How does a small helical protein hold on to a surface made largely of loops? This site on the bacterial oxoglutarate dehydrogenase inhibitor mixes positively charged arginines and a lysine with exposed hydrophobic side chains and backbone groups open to hydrogen bonding. A binder has to accommodate all of them at once.

The target sequence: MSDNNGTPEPQVETTSVFRADLLKEMESSTGTAPASTGAENLPAGSALLVVKRGPNAGARFLLDQPTTTAGRHPESDIFLDDVTVSRRHAEFRINEGEFEVVDVGSLNGTYVNREPRNAQVMQTGDEIQIGKFRLVFLAGPAE

The starting design, a 67-residue minibinder: GPNYSEEEYAEIRARLFGIFKYELESDDEEDREMFALMAKVNAKRMGLSDEFVKEVYDLAVEFVKNQ

In silico complex, binder last:
């Protein structure tokens, strides 16, 4: 009949966390080889961050809000639970179709392609290091 | 040096210790190099003395050796 009416958790997480089954479904829907990143199925003007290293390896976060927070604070949109990550570490911002990562005063810094950055407009394939976490940025379709 | 409070120094020590720990434990050369770079950049950016940085590094070495 209907699924569980547990919707009192309407934004279970403010982060756009993809489940493993969703990631598999995205790969299938493209009809392409497994080398597909899945970003081509995203809404126009959105993007994907994929965790490459650590306990969350393979996790994906959707970037579809003007600002998405990343940090060790439990209320972060992207919750990176490790001692090497500051509570408020970085923000991912969308401005006029561009995606930017901005370090917001982290202790360990934010790196794009192994270079420390205070802010950086990201392009598909860029690797972002936040503490021990290595993330890959994948832009979705342009608007 | 910089005017960090005792609580701020404790937090800085914990973050730096974590980076050194991962550098020492990593069996991937790329990860080790990344963590080493982070520690160097952090120390410079935060104005940490070489003595402070070495002290934290030595604690991480002892921690990993005693695992």
């Amino acid at each position: 009949m209907s699924d569980n009416n547990g919707t009192p958790e309407p934004q279970v997480e403010t982060t756009s966390v993809f489940r493993a089954d969703l990631l598999k479904e995205m790969e299938s829907s493209t009809g392409t080889a497994p080398a597909s990143t899945g970003a081509e199925n995203l809404p126009a003007g959105s993007a994907l961050l994929v965790v490459k290293r650590g306990p969350n390896a393979g996790a994906r976060f959707l970037l579809d809000q003007p600002t998405t927070t990343a940090g060790r604070h439990p209320e972060s949109d992207i919750f990176l639970d490790d001692v090497t990550v500051s509570r408020r570490h970085a923000e991912f911002r969308i401005n006029e179709g561009e995606f930017e990562v901005v370090d917001v005063g982290s202790l360990n810094g934010t790196y794009v392609n192994r270079e420390p950055r205070n802010a950086q407009v990201m392009q598909t394939g860029d690797e972002i290091q936040i503490g021990k976490f290595r993330l890959v940025f994948l832009a979705g379709p342009a608007e | 040096g910089p005017n960090y409070s005792e609580e701020e120094y404790a937090e800085i020590r914990a973050r730096l210790f974590g980076i050194f720990k991962y550098e020492l434990e990593s069996d991937d050369e790329e990860d080790r190099e990344m963590f080493a770079l982070m520690a160097k950049v952090n120390a410079k950016r935060m104005g940490l003395s070489d003595e402070f940085v070495k002290e934290v590094y030595d604690l991480a070495v002892e921690f990993v050796k005693n695992q």

All structures and binding outcomes here were computed, not measured in the lab. Each step changed the incumbent, the best design up to that point.

At the start, the binder's first helix lay against target residues D82, V83, T84 and L107. Its second helix crossed the target's Y111 and N108, while binder residues D28, E30 and D31 paired with arginines on the target's strands.

## Step 1: D31E

For the D31E variant, predicted affinity stayed about level with the incumbent's. Binder D31, in the second helix, had formed salt bridges with target R53 and R134, whereas the longer glutamate only grazed R53. Keeping a negative charge near these arginines may have mattered more than exact pairing. The change was not kept.

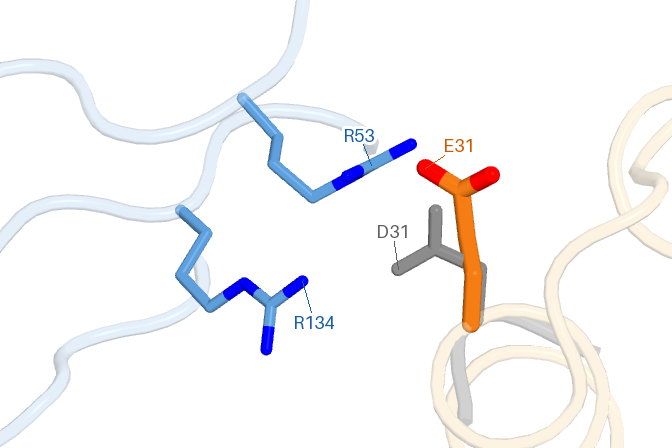
D31E with target R53 and R134, with the old side chain in gray, the new one in orange and target residues in blue. Each close-up shows one of several predicted models, with close polar atoms joined by dashes; the text follows the consensus of the predictions, so the two can differ.

## Step 2: E30K/M34S/R45Q

Swapped into the incumbent, E30K/M34S/R45Q severely impaired predicted binding, and the variant could not be placed reliably. In the second helix, E30 had paired with target R134, M34 had rested against target Y111, R114 and Q129, and R45 had hydrogen-bonded to the target backbone at S106 and L107. Charge reversal or the shorter side chains could each have been responsible.

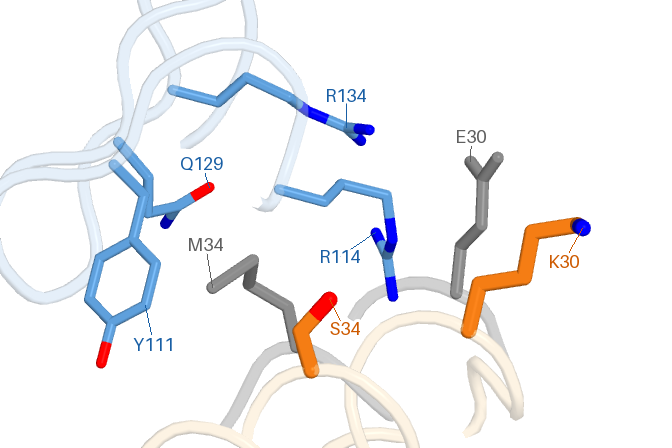
M34S and E30K, laid onto the earlier design's pose, with target Y111, R114, Q129 and R134.

## Step 3: M34F

The predicted affinity conferred by M34F trailed the incumbent's. Phenylalanine met the same target residues as methionine, and binder D31 gained a salt bridge to target R114. However, binder E30, L37 and M38 lost contact with target R134, Y111 and G131, respectively. A rigid ring may have disturbed neighbors that flexible methionine accommodated.

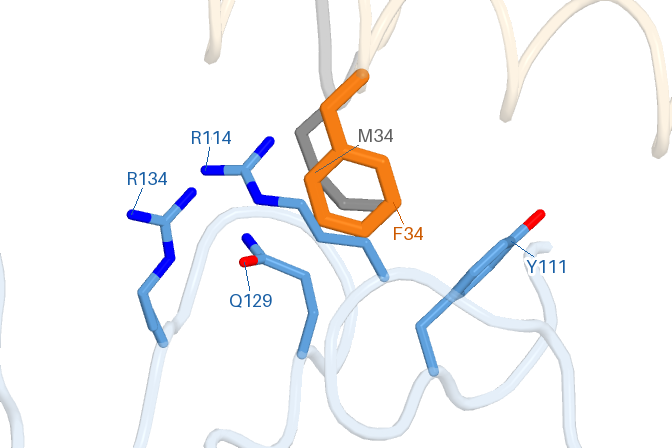
M34F with target Y111, R114, Q129 and R134.

## Step 4: E11F

E11F was a predicted regression. In the first helix, both glutamate and phenylalanine lay against target L107. Binder M38 picked up target N108, while binder R15 slipped off target T84. A ring beside a leucine looks attractive, and these small shifts do not clearly explain the result.

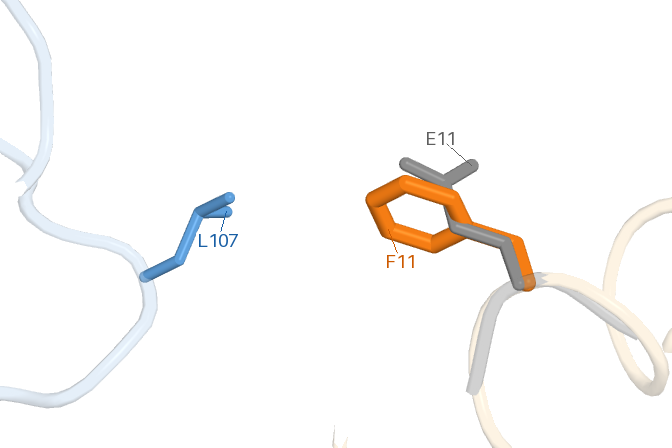
E11F with target L107, the old binder laid onto the new pose.

## Step 5: E11Y/D28A/L37F

E11Y/D28A/L37F weakened predicted affinity. Binder Y11 still touched target L107, and F37 extended from target Y111 to P116. Alanine in the binder's loop gave up D28's salt bridge to target R53, although binder E30 took over that partner. No single change could be blamed.

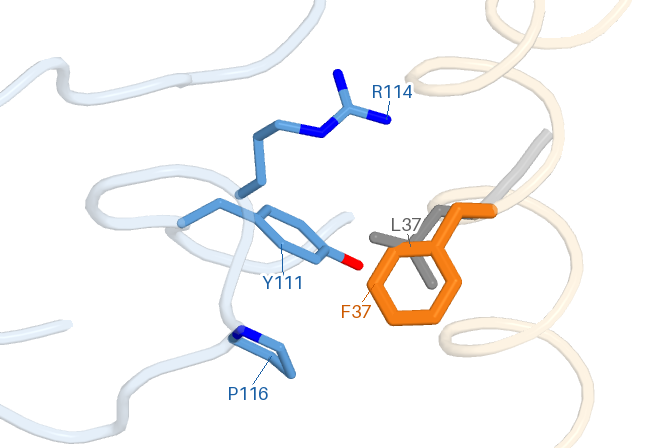
L37F with target Y111, R114 and P116.

## Step 6: F35W/L37K/R45K

With F35W/L37K/R45K, modelled affinity fell. Binder W35 added target G131 to its contact with K132. K37 traded packing on target Y111 for a salt bridge to E115 and a hydrogen bond to R114's backbone. K45 held the target backbone at S106 but not L107. Binder E30 also lost target R134, so the new polar contacts may not have repaid those surrendered.

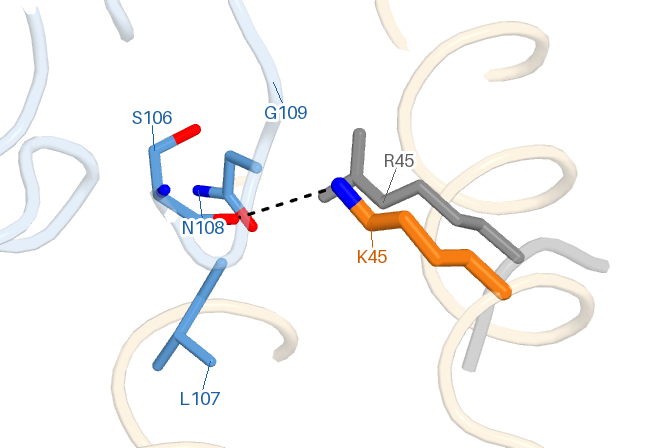
R45K with target S106, L107, N108 and G109.

## Step 7: A10E/V41I/N42H

Introducing A10E/V41I/N42H impaired predicted binding. Binder position 10 stayed clear of the target, and I41 covered target Y111 and P116 as valine had. H42 replaced asparagine's hydrogen bond to target N108 with one to L107's backbone, which binder R45 released. That reshuffling is a plausible cause, though it was not isolated.

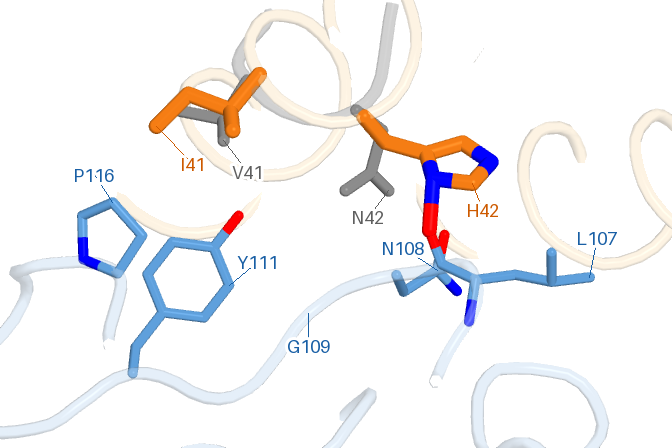
N42H and V41I with target L107, N108, Y111 and P116.

## Step 8: M46W

The expected affinity of M46W roughly equalled the incumbent's. Late in the second helix, methionine had only brushed target L107. Tryptophan leaned on it and hydrogen-bonded to its backbone, but binder R45 lost its own bond there. Gain and loss may have cancelled, and the incumbent stayed.

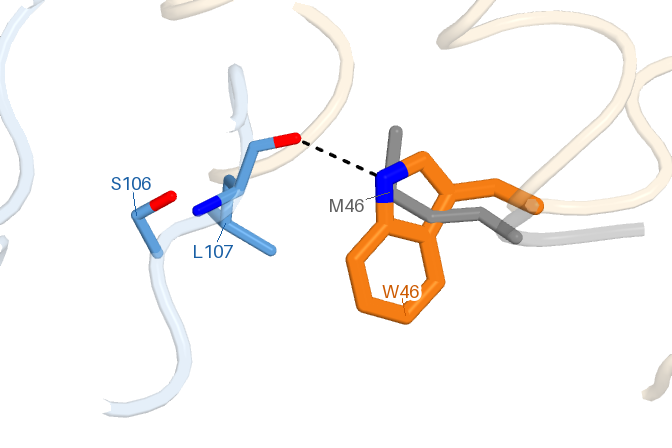
M46W with target S106 and L107.

## Step 9: D31A/M34Q/R45Y

D31A/M34Q/R45Y was a large predicted step backward, with no dependable binding arrangement. It removed the binder's acid beside target R53 and R134, put a polar amide where methionine had met target Y111, and replaced the arginine that bonded to the target's loop. Their separate effects could not be read.

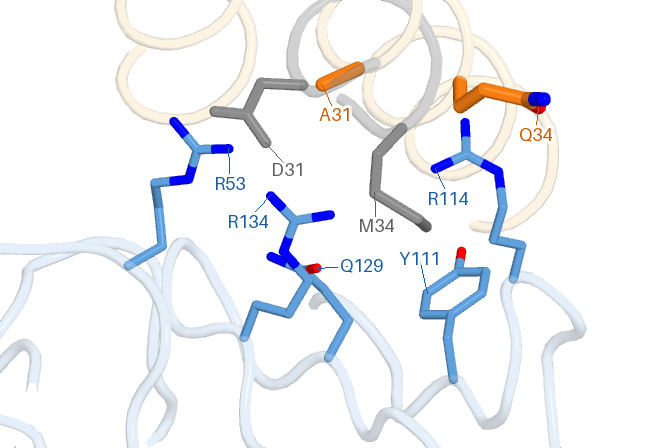
M34Q and D31A, laid onto the earlier design's pose, with target R53, Y111, R114, Q129 and R134.

## Step 10: D31V

D31V alone sharply weakened predicted affinity, and the binder's position became uncertain. Valine cannot form aspartate's salt bridges with target R53 and R134, and it is also less comfortable in a helix than glutamate. Since glutamate had been tolerated, negative charge was probably the main requirement here.

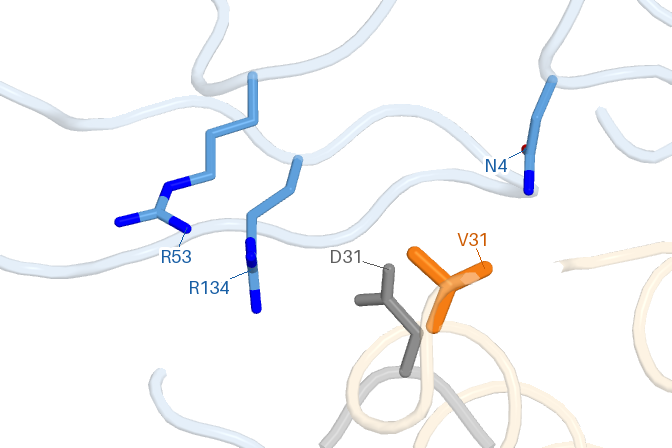
D31V with target R53 and R134.

## Step 11: A14R/M34Q/R45N

For A14R/M34Q/R45N, computed affinity dropped. In the first helix, R14 settled against target V83, which alanine had scarcely reached. Binder Q34 retained target Q129 but lost Y111 and R114, and the short N45 made no lasting contact. The losses along the second helix likely outweighed the gain.

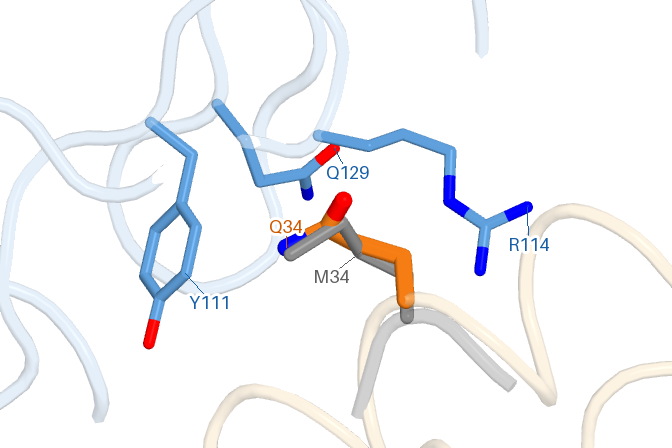
M34Q with target Y111, R114 and Q129.

## Step 12: M34Y

Placed in the incumbent, M34Y impaired predicted binding. Tyrosine kept methionine's partners, reached target R134 and hydrogen-bonded to R114's backbone. Farther off, binder R15 drew away from target R72, V83 and T84. As with phenylalanine, a ring here seemed to unsettle contacts elsewhere.

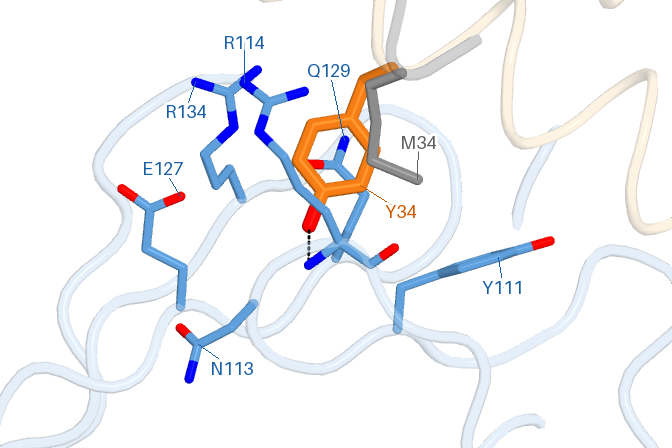
M34Y with target Y111, R114, Q129 and R134.

## Step 13: R15M

The predicted affinity conferred by R15M exceeded the incumbent's. In the first helix, arginine had hydrogen-bonded to the target backbone at V83 but sat near the like charge of target R72. Methionine gave up that bond, kept the packing against target T84 and L107, and added N108. Removing repulsion while preserving a long nonpolar chain probably helped. This became the incumbent.

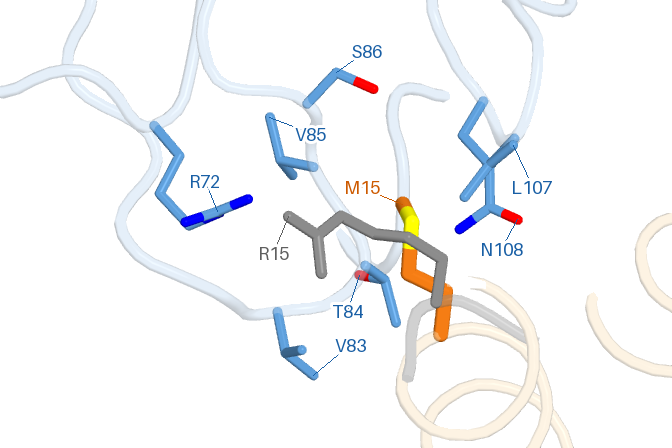
R15M with target R72, V83, T84, L107 and N108.

## Step 14: E23Y

E23Y brought essentially no predicted change. Neither glutamate nor tyrosine at this first-helix position engaged the target consistently, which fits the outcome. It was not kept.

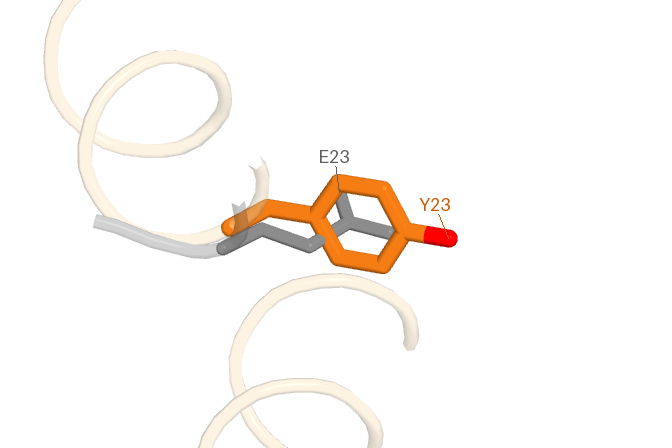
E23Y, with no target residue close enough to be drawn.

## Step 15: E11D/F35Y/M46L

E11D/F35Y/M46L improved predicted affinity. Binder D11 and L46 only skimmed target L107, less contact than their predecessors had made. Y35 lay against target K132 as phenylalanine had, and binder V41 regained target Y111. The contacts offer no clear explanation, and no one change can take the credit. All three were carried forward.

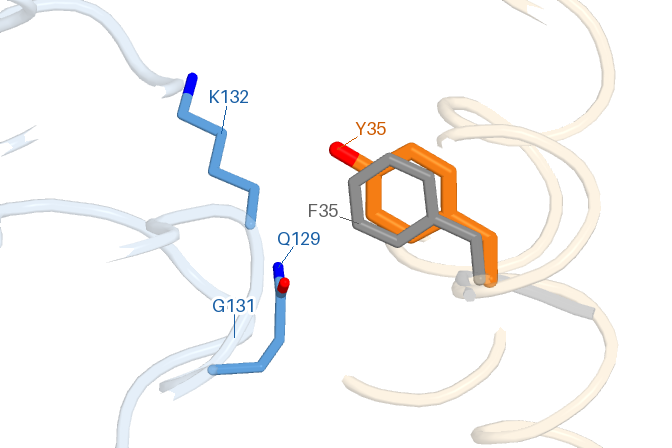
F35Y with target Q129, G131 and K132.

## Step 16: V41M

For V41M, modelled affinity declined. Both side chains touched target Y111, but with methionine, binder E30 lost its backbone hydrogen bond to target R114. Compact valine may have let the second helix sit more snugly.

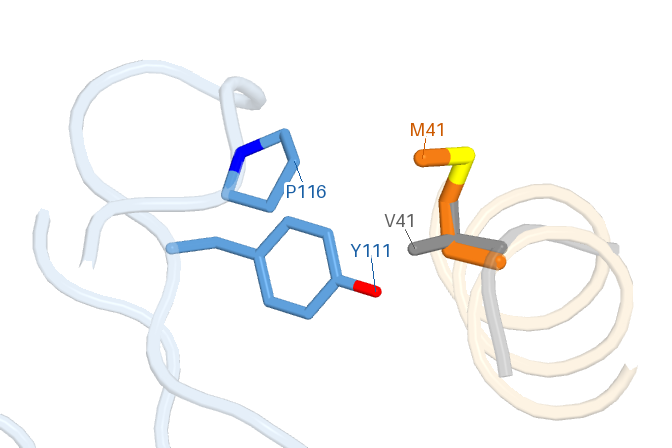
V41M with target Y111 and P116.

## Step 17: D11E/R45Y/L46F

Swapped in together, D11E/R45Y/L46F greatly impaired predicted binding. Binder E11, like aspartate, hardly reached target L107, while F46 pressed against it more fully than leucine. Y45 lost arginine's hydrogen bond to L107's backbone, and binder N42 lost its bond to the target backbone at N108. Weaker anchoring of this loop was a likely contributor.

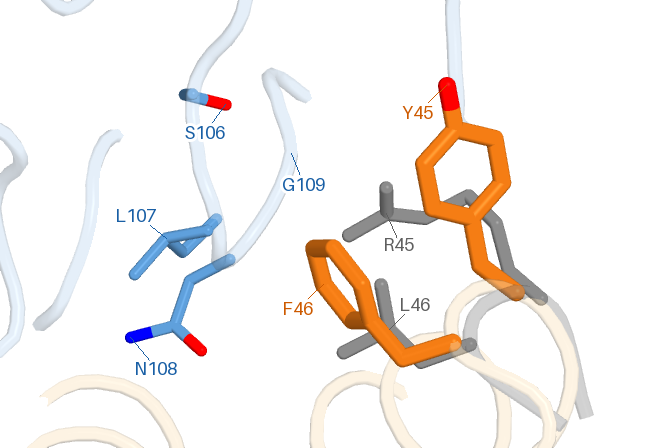
R45Y and L46F with target S106, L107, N108 and G109.

## Step 18: D11Y

The expected affinity of D11Y fell short of the incumbent's. Tyrosine made fuller contact with target L107 than aspartate and hydrogen-bonded to R72, while binder M15 gained target V83 and T84. Those additions do not explain the decline. As with E11F, an acid was removed near target R72, so lost attraction may have mattered.

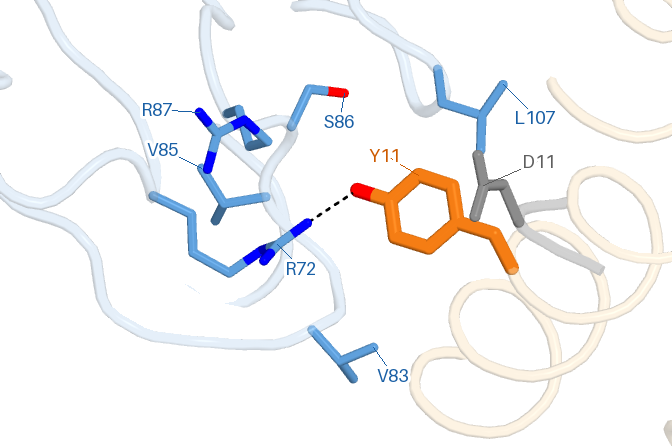
D11Y with target R72, V83 and L107.

## Step 19: G47E

G47E was a predicted improvement and was kept. Neither residue at this loop position, just past the second helix, made lasting target contact, and binder I19 lost touch with target N108. The contacts do not account for the gain. An effect on loop shape or overall charge is possible.

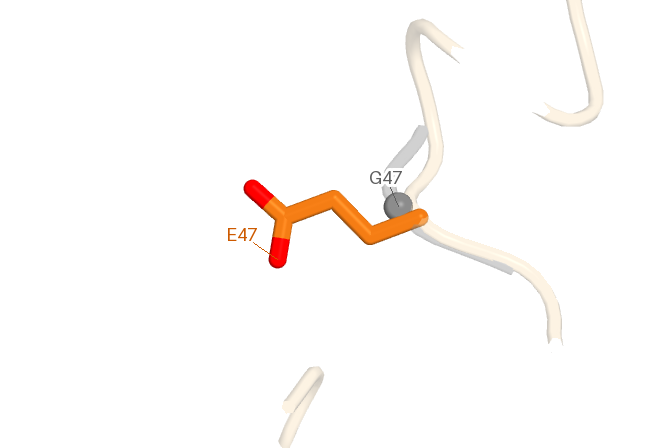
G47E, with no target residue close enough to be drawn.

## What this target wants

The best design carried E11D/R15M/F35Y/M46L/G47E. Its predicted binding was far better than the starting design's, with a confidently modelled interface.

The final sequence: GPNYSEEEYADIRAMLFGIFKYELESDDEEDREMYALMAKVNAKRLELSDEFVKEVYDLAVEFVKNQ

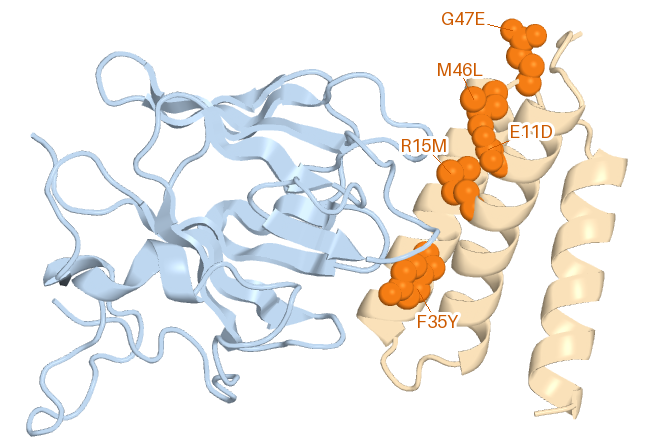
The final complex, with the target in pale blue, the binder in pale orange and side chains that differ from the start as orange spheres.

The predictions favored acids facing target R53 and R134, above all at binder position 31, supported by D28 and E30. Beside them, they favored flexible methionine at 34 and compact valine at 41, flanking M38 over target Y111.

At the target's L107 and N108, the favored design used binder N42 and R45 for hydrogen bonds and I12, M15 and L46 for nonpolar packing. Every variant replacing N42 or R45 had weaker predicted binding, though always alongside other changes. Binder Y22 and Y35 lay against target K132, with Y22 also bonding to D82, but neither was tested alone.

The predictions argued against losing the charge at binder position 31, keeping arginine at 15 near target R72, and placing aromatic rings at 11 or 34. Extra contacts from a larger side chain were no guarantee of better predicted binding.